# Antibody design against a polyhydroxyalkanoic acid system protein

The target is a polyhydroxyalkanoic acid system protein from Xanthomonadaceae. Its site combines a hydrophobic helical patch with neighbouring strands and loops that offer charged side chains and exposed backbone.

Target sequence: MPDIDIQHSHTMEPQQARAAVQDIADKLTERFGVVCRWDRDTLHFDRSGIEGQIEVAPSSLHVTATLGFLFAAMKGPIESELRRVLDKRFS

Starting antibody Fv: VH: QVQLVQSGAEVKKPGSSVKVSCKASGYTFTFQAINWVRQAPGQGLEYLGIITPYYGYTNYNEKFKGRVTITADKSTSTAYMELSSLRSEDTAVYYCARDVPIPPGTGKYVSVWGQGTMVTVSS VL: DVVMTQSPLSLPVTLGQPASISCRSSQSLVSSNGATFLYWFQQRPGQSPRRLIYQVSRRLSGVPDRFSGSGSGTDFTLKISRVEAEDVGVYYCMQITQGPATFGQGTKLEIK

Folding the sequences together gives this model.
Amino acid sequence: MPDIDIQHSHTMEPQQARAAVQDIADKLTERFGVVCRWDRDTLHFDRSGIEGQIEVAPSSLHVTATLGFLFAAMKGPIESELRRVLDKRFS
Amino acid sequence: QVQLVQSGAEVKKPGSSVKVSCKASGYTFTFQAINWVRQAPGQGLEYLGIITPYYGYTNYNEKFKGRVTITADKSTSTAYMELSSLRSEDTAVYYCARDVPIPPGTGKYVSVWGQGTMVTVSS
Amino acid sequence: DVVMTQSPLSLPVTLGQPASISCRSSQSLVSSNGATFLYWFQQRPGQSPRRLIYQVSRRLSGVPDRFSGSGSGTDFTLKISRVEAEDVGVYYCMQITQGPATFGQGTKLEIK
């Protein structure tokens, strides 16, 4: 089971959803030092000790992340920030 | 560009404490973790702990429980590692380290380490 | 604790020849989500260590592509396809999948 598992609905067109996820990716880079890479409709983000992705489906987003042991205490803050940014960007 | 500069070498007596500083310069992301690792003379690497400066969360190697405190001052981009109740086996070079994405969003990382701080514990 | 065992501990290599360093963990390093937090570090003589590879096979910036990492589960390998003089040093694997974070004992690569 991933440490973070978020399902979030959206009503955006594919190009809009992708652009919104890119804005989220920029925020994750700033906040958590991750590096982001697209593969089709999935944004992968990773850094030493953090690995995750945002899958963009037609009406939903599926965010998962796995944390190495050293980052276990960061689960709450990372999940809270992800939920906050998703809620703000996708109404 | 991005550098980690550590405080100078220290000679300490058993039972005392040492506090090593690690100042980040260049573009410093407050969210990026700073790791602490040590290396006794002629020996391998040993992990001490980590801090995430934005959130202040730490994780310590259980071997050092109760003796290691890692802190950060976000306003000065400086992390600190304090080791108390020093013993002769704590004699080592202490390193701080982080990875930096460069440039952001490219999937490329640079490994940045401080120059090391020799801590000698002797009677 | 997860024990990381490297082999060989000493690796003399002829310039231009391949080198292979093994790292074996006492427990699986695969997290429940399939992520594997296994790293490789290089420490050149007289220098601070540097990370070469994170998450098994992902190279950091400035690491030549002659370095590659592979493996899964408990068995991991760092390969250098053609050893160059600047590759002399000690190589360490490290895991952070499980606490505490642990290093292998190191492999000293030398040019013979």
């Amino acid at each position: 089971m991933p440490d973070i598992d978020i399902q979030h609905s959206h009503t955006m067109e594919p190009q809009q959803a992708r652009a919104a996820v890119q804005d989220i990716a920029d925020k994750l880079t700033e906040r958590f030092g991750v590096v982001c890479r697209w593969d089709r409709d999935t944004l992968h983000f990773d850094r030493s000790g953090i690995e995750g992705q945002i899958e963009v489906a037609p009406s939903s987003l599926h965010v998962t992340a796995t944390l190495g042991f050293l980052f276990a205490a960061m689960k709450g803050p990372i999940e809270s920030e992800l939920r906050r940014v998703l809620d703000k960007r996708f109404s | 560009q991005v550098q980690l500069v550590q405080s100078g070498a220290e000679v300490k007596k058993p039972g005392s404490s040492v506090k090593v500083s690690c100042k980040a310069s260049g573009y410093t992301f407050t969210f990026q973790a700073i790791n602490w690792v040590r290396q006794a003379p002629g020996q391998g690497l040993e992990y001490l702990g980590i801090i995430t400066p934005y959130y202040g969360y730490t994780n310590y190697n259980e071997k050092f429980k109760g003796r290691v405190t890692i802190t950060a001052d976000k306003s000065t981009s400086t992390a600190y590692m304090e080791l108390s109740s020093l013993r002769s086996e704590d004699t080592a070079v202490y390193y701080c380290a982080r990875d930096v994405p460069i440039p952001p969003g490219t999937g490329k990382y640079v490994s940045v380490w401080g120059q090391g701080t020799m801590v000698t514990v002797s009677s | 604790d997860v024990v990381m065992t490297q082999s060989p501990l000493s690796l003399p290599v002829t310039l231009g020849q391949p080198a292979s360093i093994s790292c074996r963990s006492s427990q699986s390093l695969v997290s429940s989500n399939g992520a594997t937090f296994l790293y490789w570090f290089q420490q050149r003589p007289g220098q601070s260590p540097r990370r070469l590879i994170y998450q098994v096979s992902r190279r950091l910036s400035g690491v030549p592509d002659r370095f590659s990492g592979s493996g899964s589960g408990t068995d991991f390998t760092l390969k250098i396809s053609r050893v160059e003089a600047e590759d002399v040093g000690v190589y360490y694997c490290m895991q952070i999948t499980q606490g505490p974070a642990t290093f292998g004992q190191g492999t000293k690569l030398e040019i013979k």

All structures and binding outcomes here are computed predictions, with no affinity measurements behind them. H: and L: mark the antibody's heavy and light chains, each numbered sequentially, and unprefixed residues belong to the target. Each design is compared with the parent sequence, the best so far.

## The helical patch and the CDR3 loops

Design 1. H:Phe31 in CDR-H1 rests against Arg31 and Phe32. What does H:F31L do?

Prediction: The replacement is predicted to be harmless, and the parent sequence stays. Leucine keeps only the Arg31 contact, suggesting that a ring reaching Phe32 adds little.

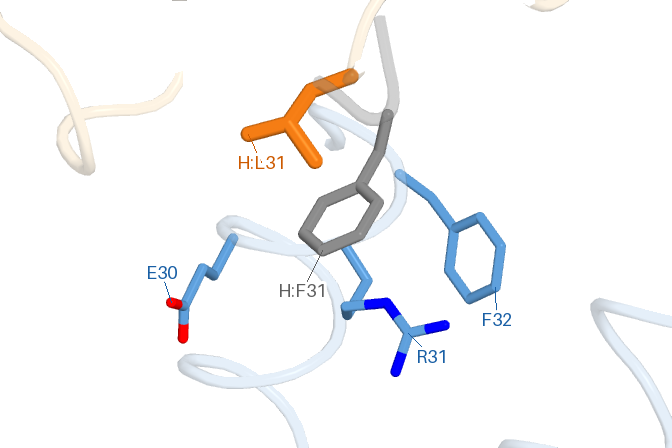
H:F31L near Glu30, Arg31 and Phe32, with the old side chain gray, the new one orange and target residues blue. Throughout, dashed lines are the polar contacts of just the one model drawn; the description keeps to bonds found in a majority of the models.

Design 2. H:Ala33 in CDR-H1 touches Phe71, while H:Tyr109 in CDR-H3 contacts Val35 and Arg47 and hydrogen-bonds to the Gly33 and Asp46 backbones. How does H:A33W/Y109L fare?

Prediction: It outperforms in silico and becomes the parent sequence. Tryptophan reaches Phe32, Arg47, Ile50, Phe71 and Met74, while leucine keeps tyrosine's packing without its hydrogen bonds. A better hydrophobic fit at either position could be responsible.

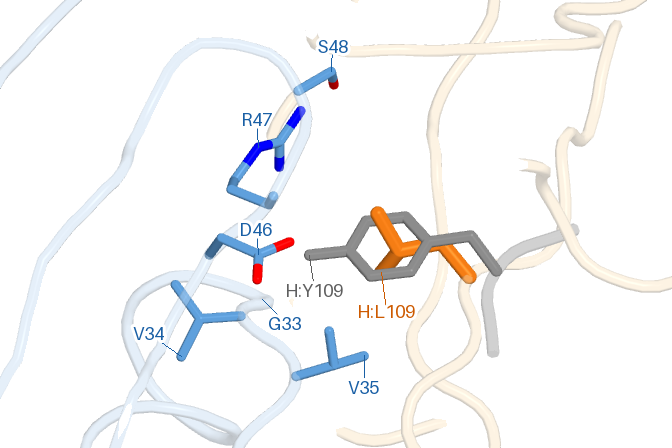
H:Y109L beside Gly33, Val35, Asp46 and Arg47.

Design 3. L:Ile96 in CDR-L3 lies against Gly68, Leu70 and Phe71, its backbone bonded to that of Phe69. What follows from L:I96D?

Prediction: Predicted affinity rises sharply, and the replacement is carried forward. Aspartate leaves Phe71 but keeps the backbone pairing and adds hydrogen bonds to the Phe69 and Leu70 backbones. A small polar group probably suits the start of this helix, where backbone amides tend to lack partners.

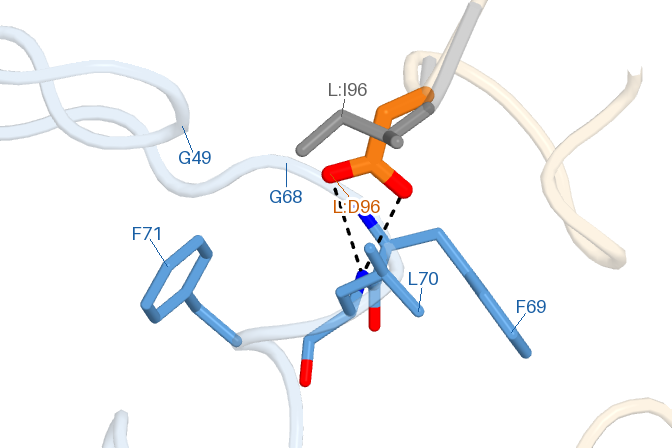
L:I96D beside Gly68, Phe69, Leu70 and Phe71.

Design 4. H:Lys108 in CDR-H3 has no lasting target contact, whereas L:Asp96 bonds to Phe69 and Leu70. What happens with H:K108R/L:D96Y?

Prediction: The pair is predicted to be very harmful and is dropped. No reliable binding arrangement emerges, so contacts cannot explain the result. Tyrosine may crowd the start of the helix, though arginine could also contribute.

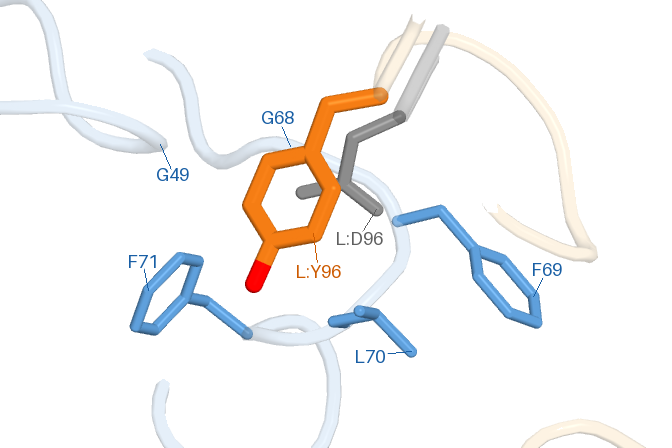
L:D96Y with Gly68, Phe69, Leu70 and Phe71.

Design 5. H:Asp99 in CDR-H3 hydrogen-bonds to Ser48 and, through its backbone, to Arg47. What is the effect of H:D99R?

Prediction: Predicted affinity falls steeply, so aspartate stays. Arginine still bonds to Ser48 but brings its positive charge up against Arg47, making repulsion the likely cause. Nearby, H:Pro101 loses Gly33 and H:Gly105 loses a backbone bond with Cys36.

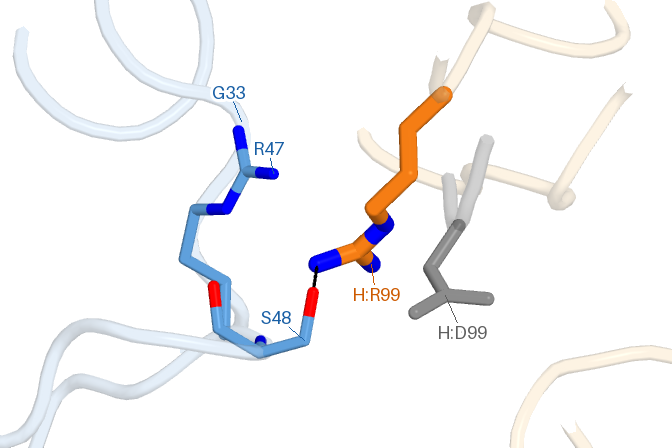
H:D99R near Gly33, Arg47 and Ser48.

Design 6. H:Trp33 contacts Arg47, Phe71 and Met74 and bonds to the Phe32 backbone, while H:Gly107 in CDR-H3 grazes Val35. How does H:W33V/G107T compare?

Prediction: The modelled interface holds level, and neither replacement is kept. Valine retains Arg47 and Phe71, and threonine only brushes Val35, Cys36 and Arg37. The large ring may be dispensable, or a new salt bridge from H:Asp99 to Arg47 may compensate.

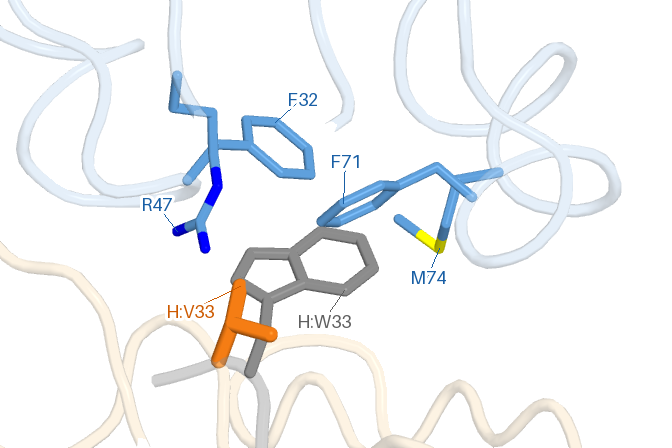
H:W33V among Phe32, Arg47, Phe71 and Met74.

## The light-chain loops

Design 7. L:Arg58 in CDR-L2 forms salt bridges with Asp46 and Glu51, and L:Asp96 engages the Phe69 and Leu70 backbones. What comes of L:R58K/D96T?

Prediction: Predicted affinity is about the same, leaving the parent sequence in place. Lysine bridges only to Asp46. Threonine keeps the Phe69 backbone pairing and Leu70 contact without aspartate's extra bonds, so small size and polarity may matter more there than charge.

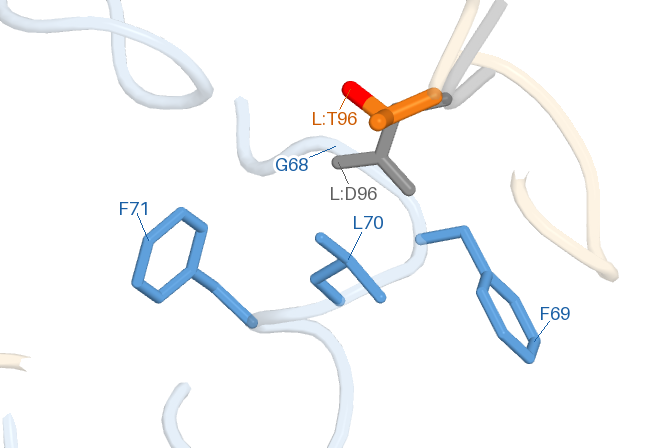
L:D96T beside Gly68, Phe69, Leu70 and Phe71.

Design 8. H:Pro104 in CDR-H3 just reaches Thr29, and L:Gln98 in CDR-L3 skims Phe69. What does H:P104L/L:Q98R do?

Prediction: The pair is predicted to be harmless but is not adopted. Leucine finds no stable partner, and arginine skims Phe69 as glutamine does. Both positions seem too peripheral to contribute much.

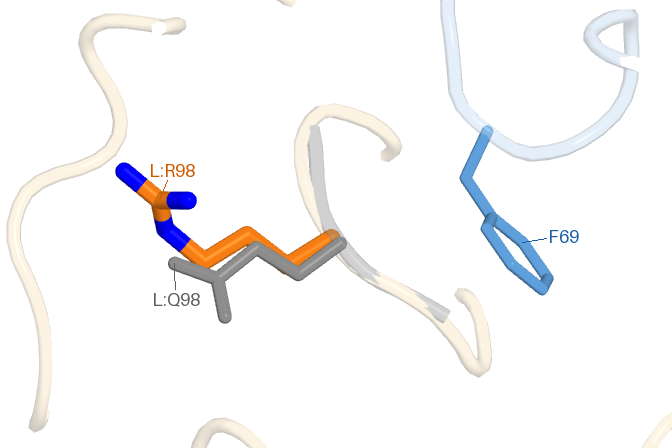
L:Q98R near Phe69.

Design 9. L:Phe37 in CDR-L1 lies across Gly49, Ile50, Thr66, Leu67 and Gly68. How does L:F37N fare?

Prediction: The modelled interface deteriorates, and phenylalanine is retained. Asparagine makes only glancing contact with Gly49, Leu67 and Gly68, and L:Asn33 loses its hydrogen bond to Thr66. Glycines leave a flat surface that a broad ring probably covers better than a short amide.

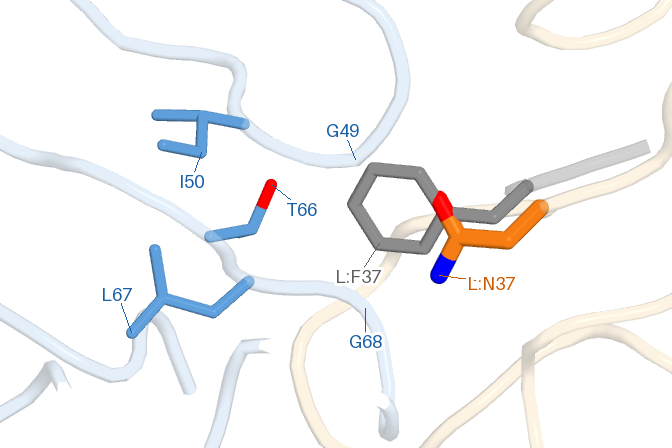
L:F37N against Gly49, Ile50, Thr66, Leu67 and Gly68.

## CDR-H1 and CDR-H2 against the helices

Design 10. H:Tyr54 in CDR-H2 hydrogen-bonds to Arg31. What happens when H:Y54F removes its hydroxyl?

Prediction: The design ties in silico, and the parent sequence stands. Phenylalanine only grazes Arg31. The lost bond is probably worth little, as is common where water can substitute.

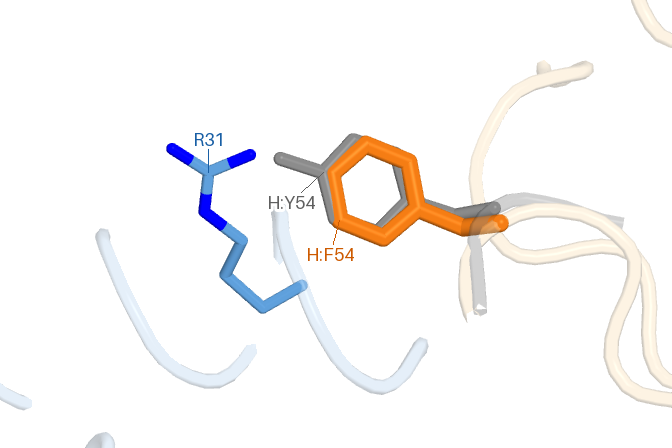
H:Y54F near Arg31.

Design 11. H:Y54S puts a much shorter side chain in place of that same Arg31-bonded tyrosine. What is the result?

Prediction: This replacement is predicted to be harmless too, and is not kept. Serine has no persistent target contact, suggesting that the ring is as optional as the hydrogen bond.

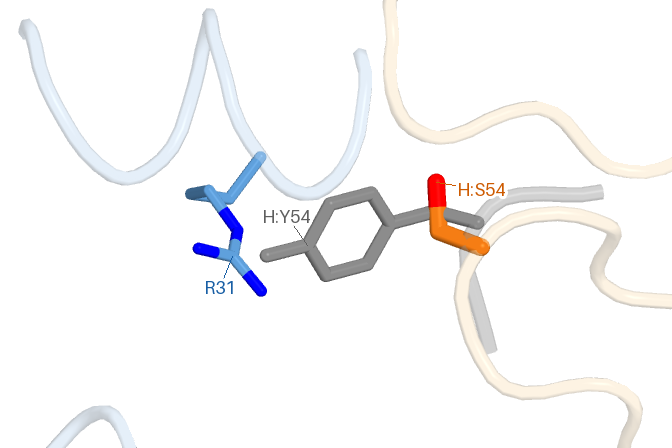
H:Y54S near Arg31.

Design 12. H:Thr52 in CDR-H2 touches Met74, while H:Ile102 in CDR-H3 has no regular partner on the target. How does H:T52Y/I102P compare?

Prediction: The modelled interface improves, giving a new parent sequence. Tyrosine contacts Phe32 and Met74 and bonds to the Arg31 backbone, while proline lightly meets Val35. H:Trp33 also regains packing against Phe32 and Ile50. Fuller coverage of the patch, a stiffer CDR-H3 or both may account for the gain.

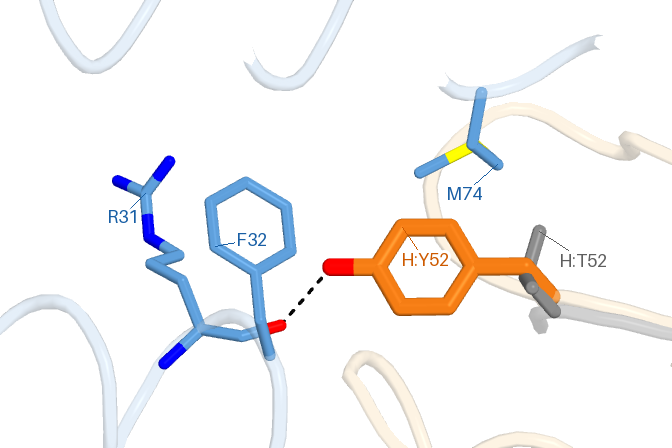
H:T52Y beside Arg31, Phe32 and Met74.

Design 13. H:Trp33 now sits among Phe32, Arg47, Ile50, Phe71 and Met74. What does H:W33F change?

Prediction: Predicted affinity holds steady, and tryptophan stays. Phenylalanine keeps Phe32, Phe71 and Met74, so the longer reach to Arg47 and Ile50 appears unnecessary.

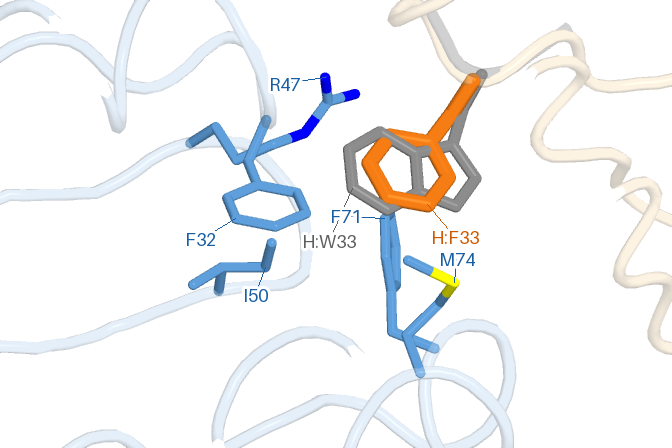
H:W33F among Phe32, Arg47, Ile50, Phe71 and Met74.

Design 14. H:Trp33 spans that same patch, sharing Phe32 and Met74 with H:Tyr52, which also bonds to Arg31. What follows from H:W33A/Y52I?

Prediction: The design matches the parent sequence in silico without displacing it. Alanine touches only Phe71, isoleucine contacts Phe71 and Met74, and H:Tyr55 picks up Phe32. Neighbouring residues apparently can share this packing, which cautions against crediting the two rings for the gains in designs 2 and 12.

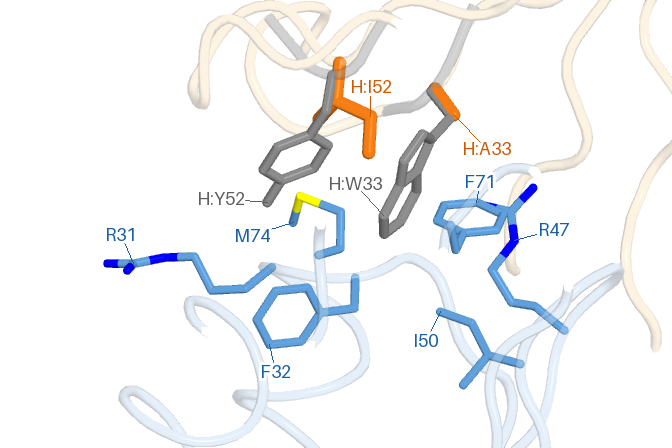
H:W33A/Y52I with Arg31, Phe32, Arg47, Ile50, Phe71 and Met74.

## The strand face and the Phe69 region

Design 15. L:Arg58 pairs with Asp46 and Glu51 but also lies near the positively charged Arg37. What is the effect of L:R58S?

Prediction: Predicted affinity hardly moves, and arginine remains. Serine makes no sustained target contact. The salt bridges may be offset by repulsion from Arg37, so that losing both attraction and repulsion costs little.

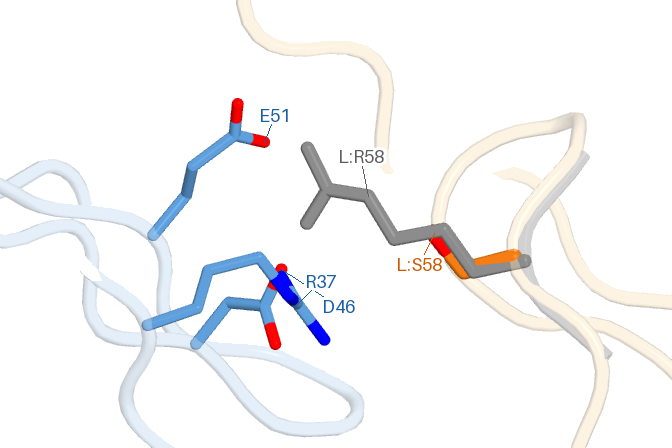
L:R58S near Arg37, Asp46 and Glu51.

Design 16. H:Asn59 in CDR-H2 bonds to the Phe69 and Leu70 backbones, and H:Thr106 in CDR-H3 brushes Cys36. How does H:N59W/T106Y fare?

Prediction: The pair is predicted to be harmless and is not carried forward. Tryptophan lies against Phe69 and Leu70 without the hydrogen bonds, while tyrosine bonds to Gln22. The gains and losses may simply cancel.

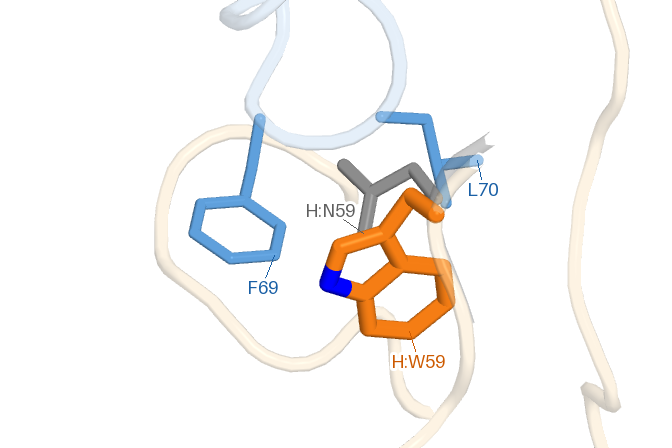
H:N59W beside Phe69 and Leu70.

Design 17. L:Phe37 covers Gly49 to Glu51 and Thr66 to Gly68, while framework residue L:Tyr54 bonds to Asp46 and lies along Asp46, Arg47 and Ser48. What happens with L:F37Y/Y54Q?

Prediction: The design underperforms in silico and is set aside. L:Tyr37 keeps much of the ring's packing and adds hydrogen bonds to Thr66 and Leu67. Glutamine bonds to Asp46 and the Ser48 backbone but loses tyrosine's packing. That loss or the cost of burying a new hydroxyl could be responsible, and the pair does not separate them.

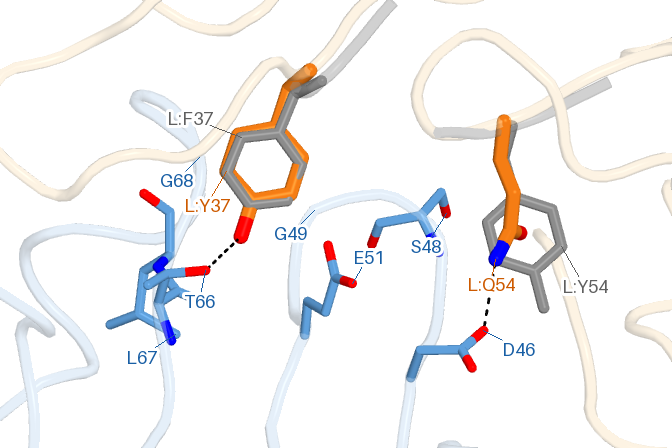
L:F37Y/Y54Q with Asp46, Ser48, Gly49, Glu51, Thr66, Leu67 and Gly68.

## The whole interface

Design 12 is the best overall and far outperforms the starting antibody in silico. It carries H:A33W/T52Y/I102P/Y109L and L:I96D.

Final sequence: VH: QVQLVQSGAEVKKPGSSVKVSCKASGYTFTFQWINWVRQAPGQGLEYLGIIYPYYGYTNYNEKFKGRVTITADKSTSTAYMELSSLRSEDTAVYYCARDVPPPPGTGKLVSVWGQGTMVTVSS VL: DVVMTQSPLSLPVTLGQPASISCRSSQSLVSSNGATFLYWFQQRPGQSPRRLIYQVSRRLSGVPDRFSGSGSGTDFTLKISRVEAEDVGVYYCMQDTQGPATFGQGTKLEIK

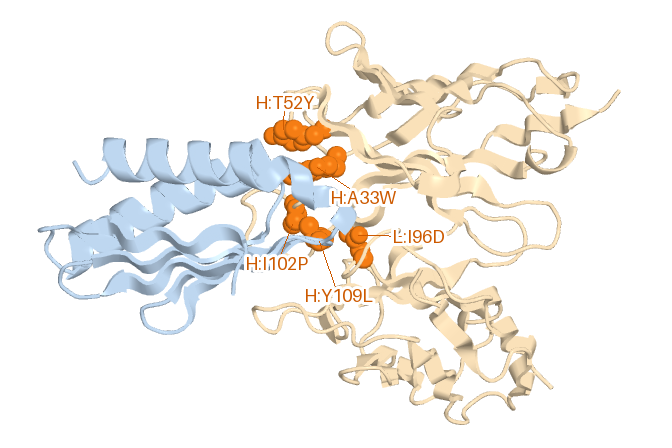
The final complex, with the target pale blue, the binder pale orange and side chains that differ from the start as orange spheres.

The predictions favor a small polar residue facing the backbone of Phe69 and Leu70: L:Asp96 has the clearest support, and threonine is tolerated in a paired replacement. They also favor the broad ring of L:Phe37 over Gly49 and Gly68, and the acidic H:Asp99 beside Arg47 and Ser48. Keeping L:Tyr54 aromatic is prudent, though its role is not isolated.

The patch formed by Phe32, Phe71 and Met74 accepts varied hydrophobic coverage, with H:Trp33 and H:Tyr52 one workable combination. H:Leu109, against Val35 and Arg47, and H:Pro102 each belong to a favorable pair, but their individual contributions are unknown. H:Phe31, H:Tyr54 and L:Arg58 tolerate the replacements tried.

For predicted affinity, avoid a positive charge in place of H:Asp99, a short polar side chain in place of L:Phe37 and, probably, a bulky or hydrophobic one in place of L:Asp96. Added hydrogen bonds alone do not ensure a better modelled interface.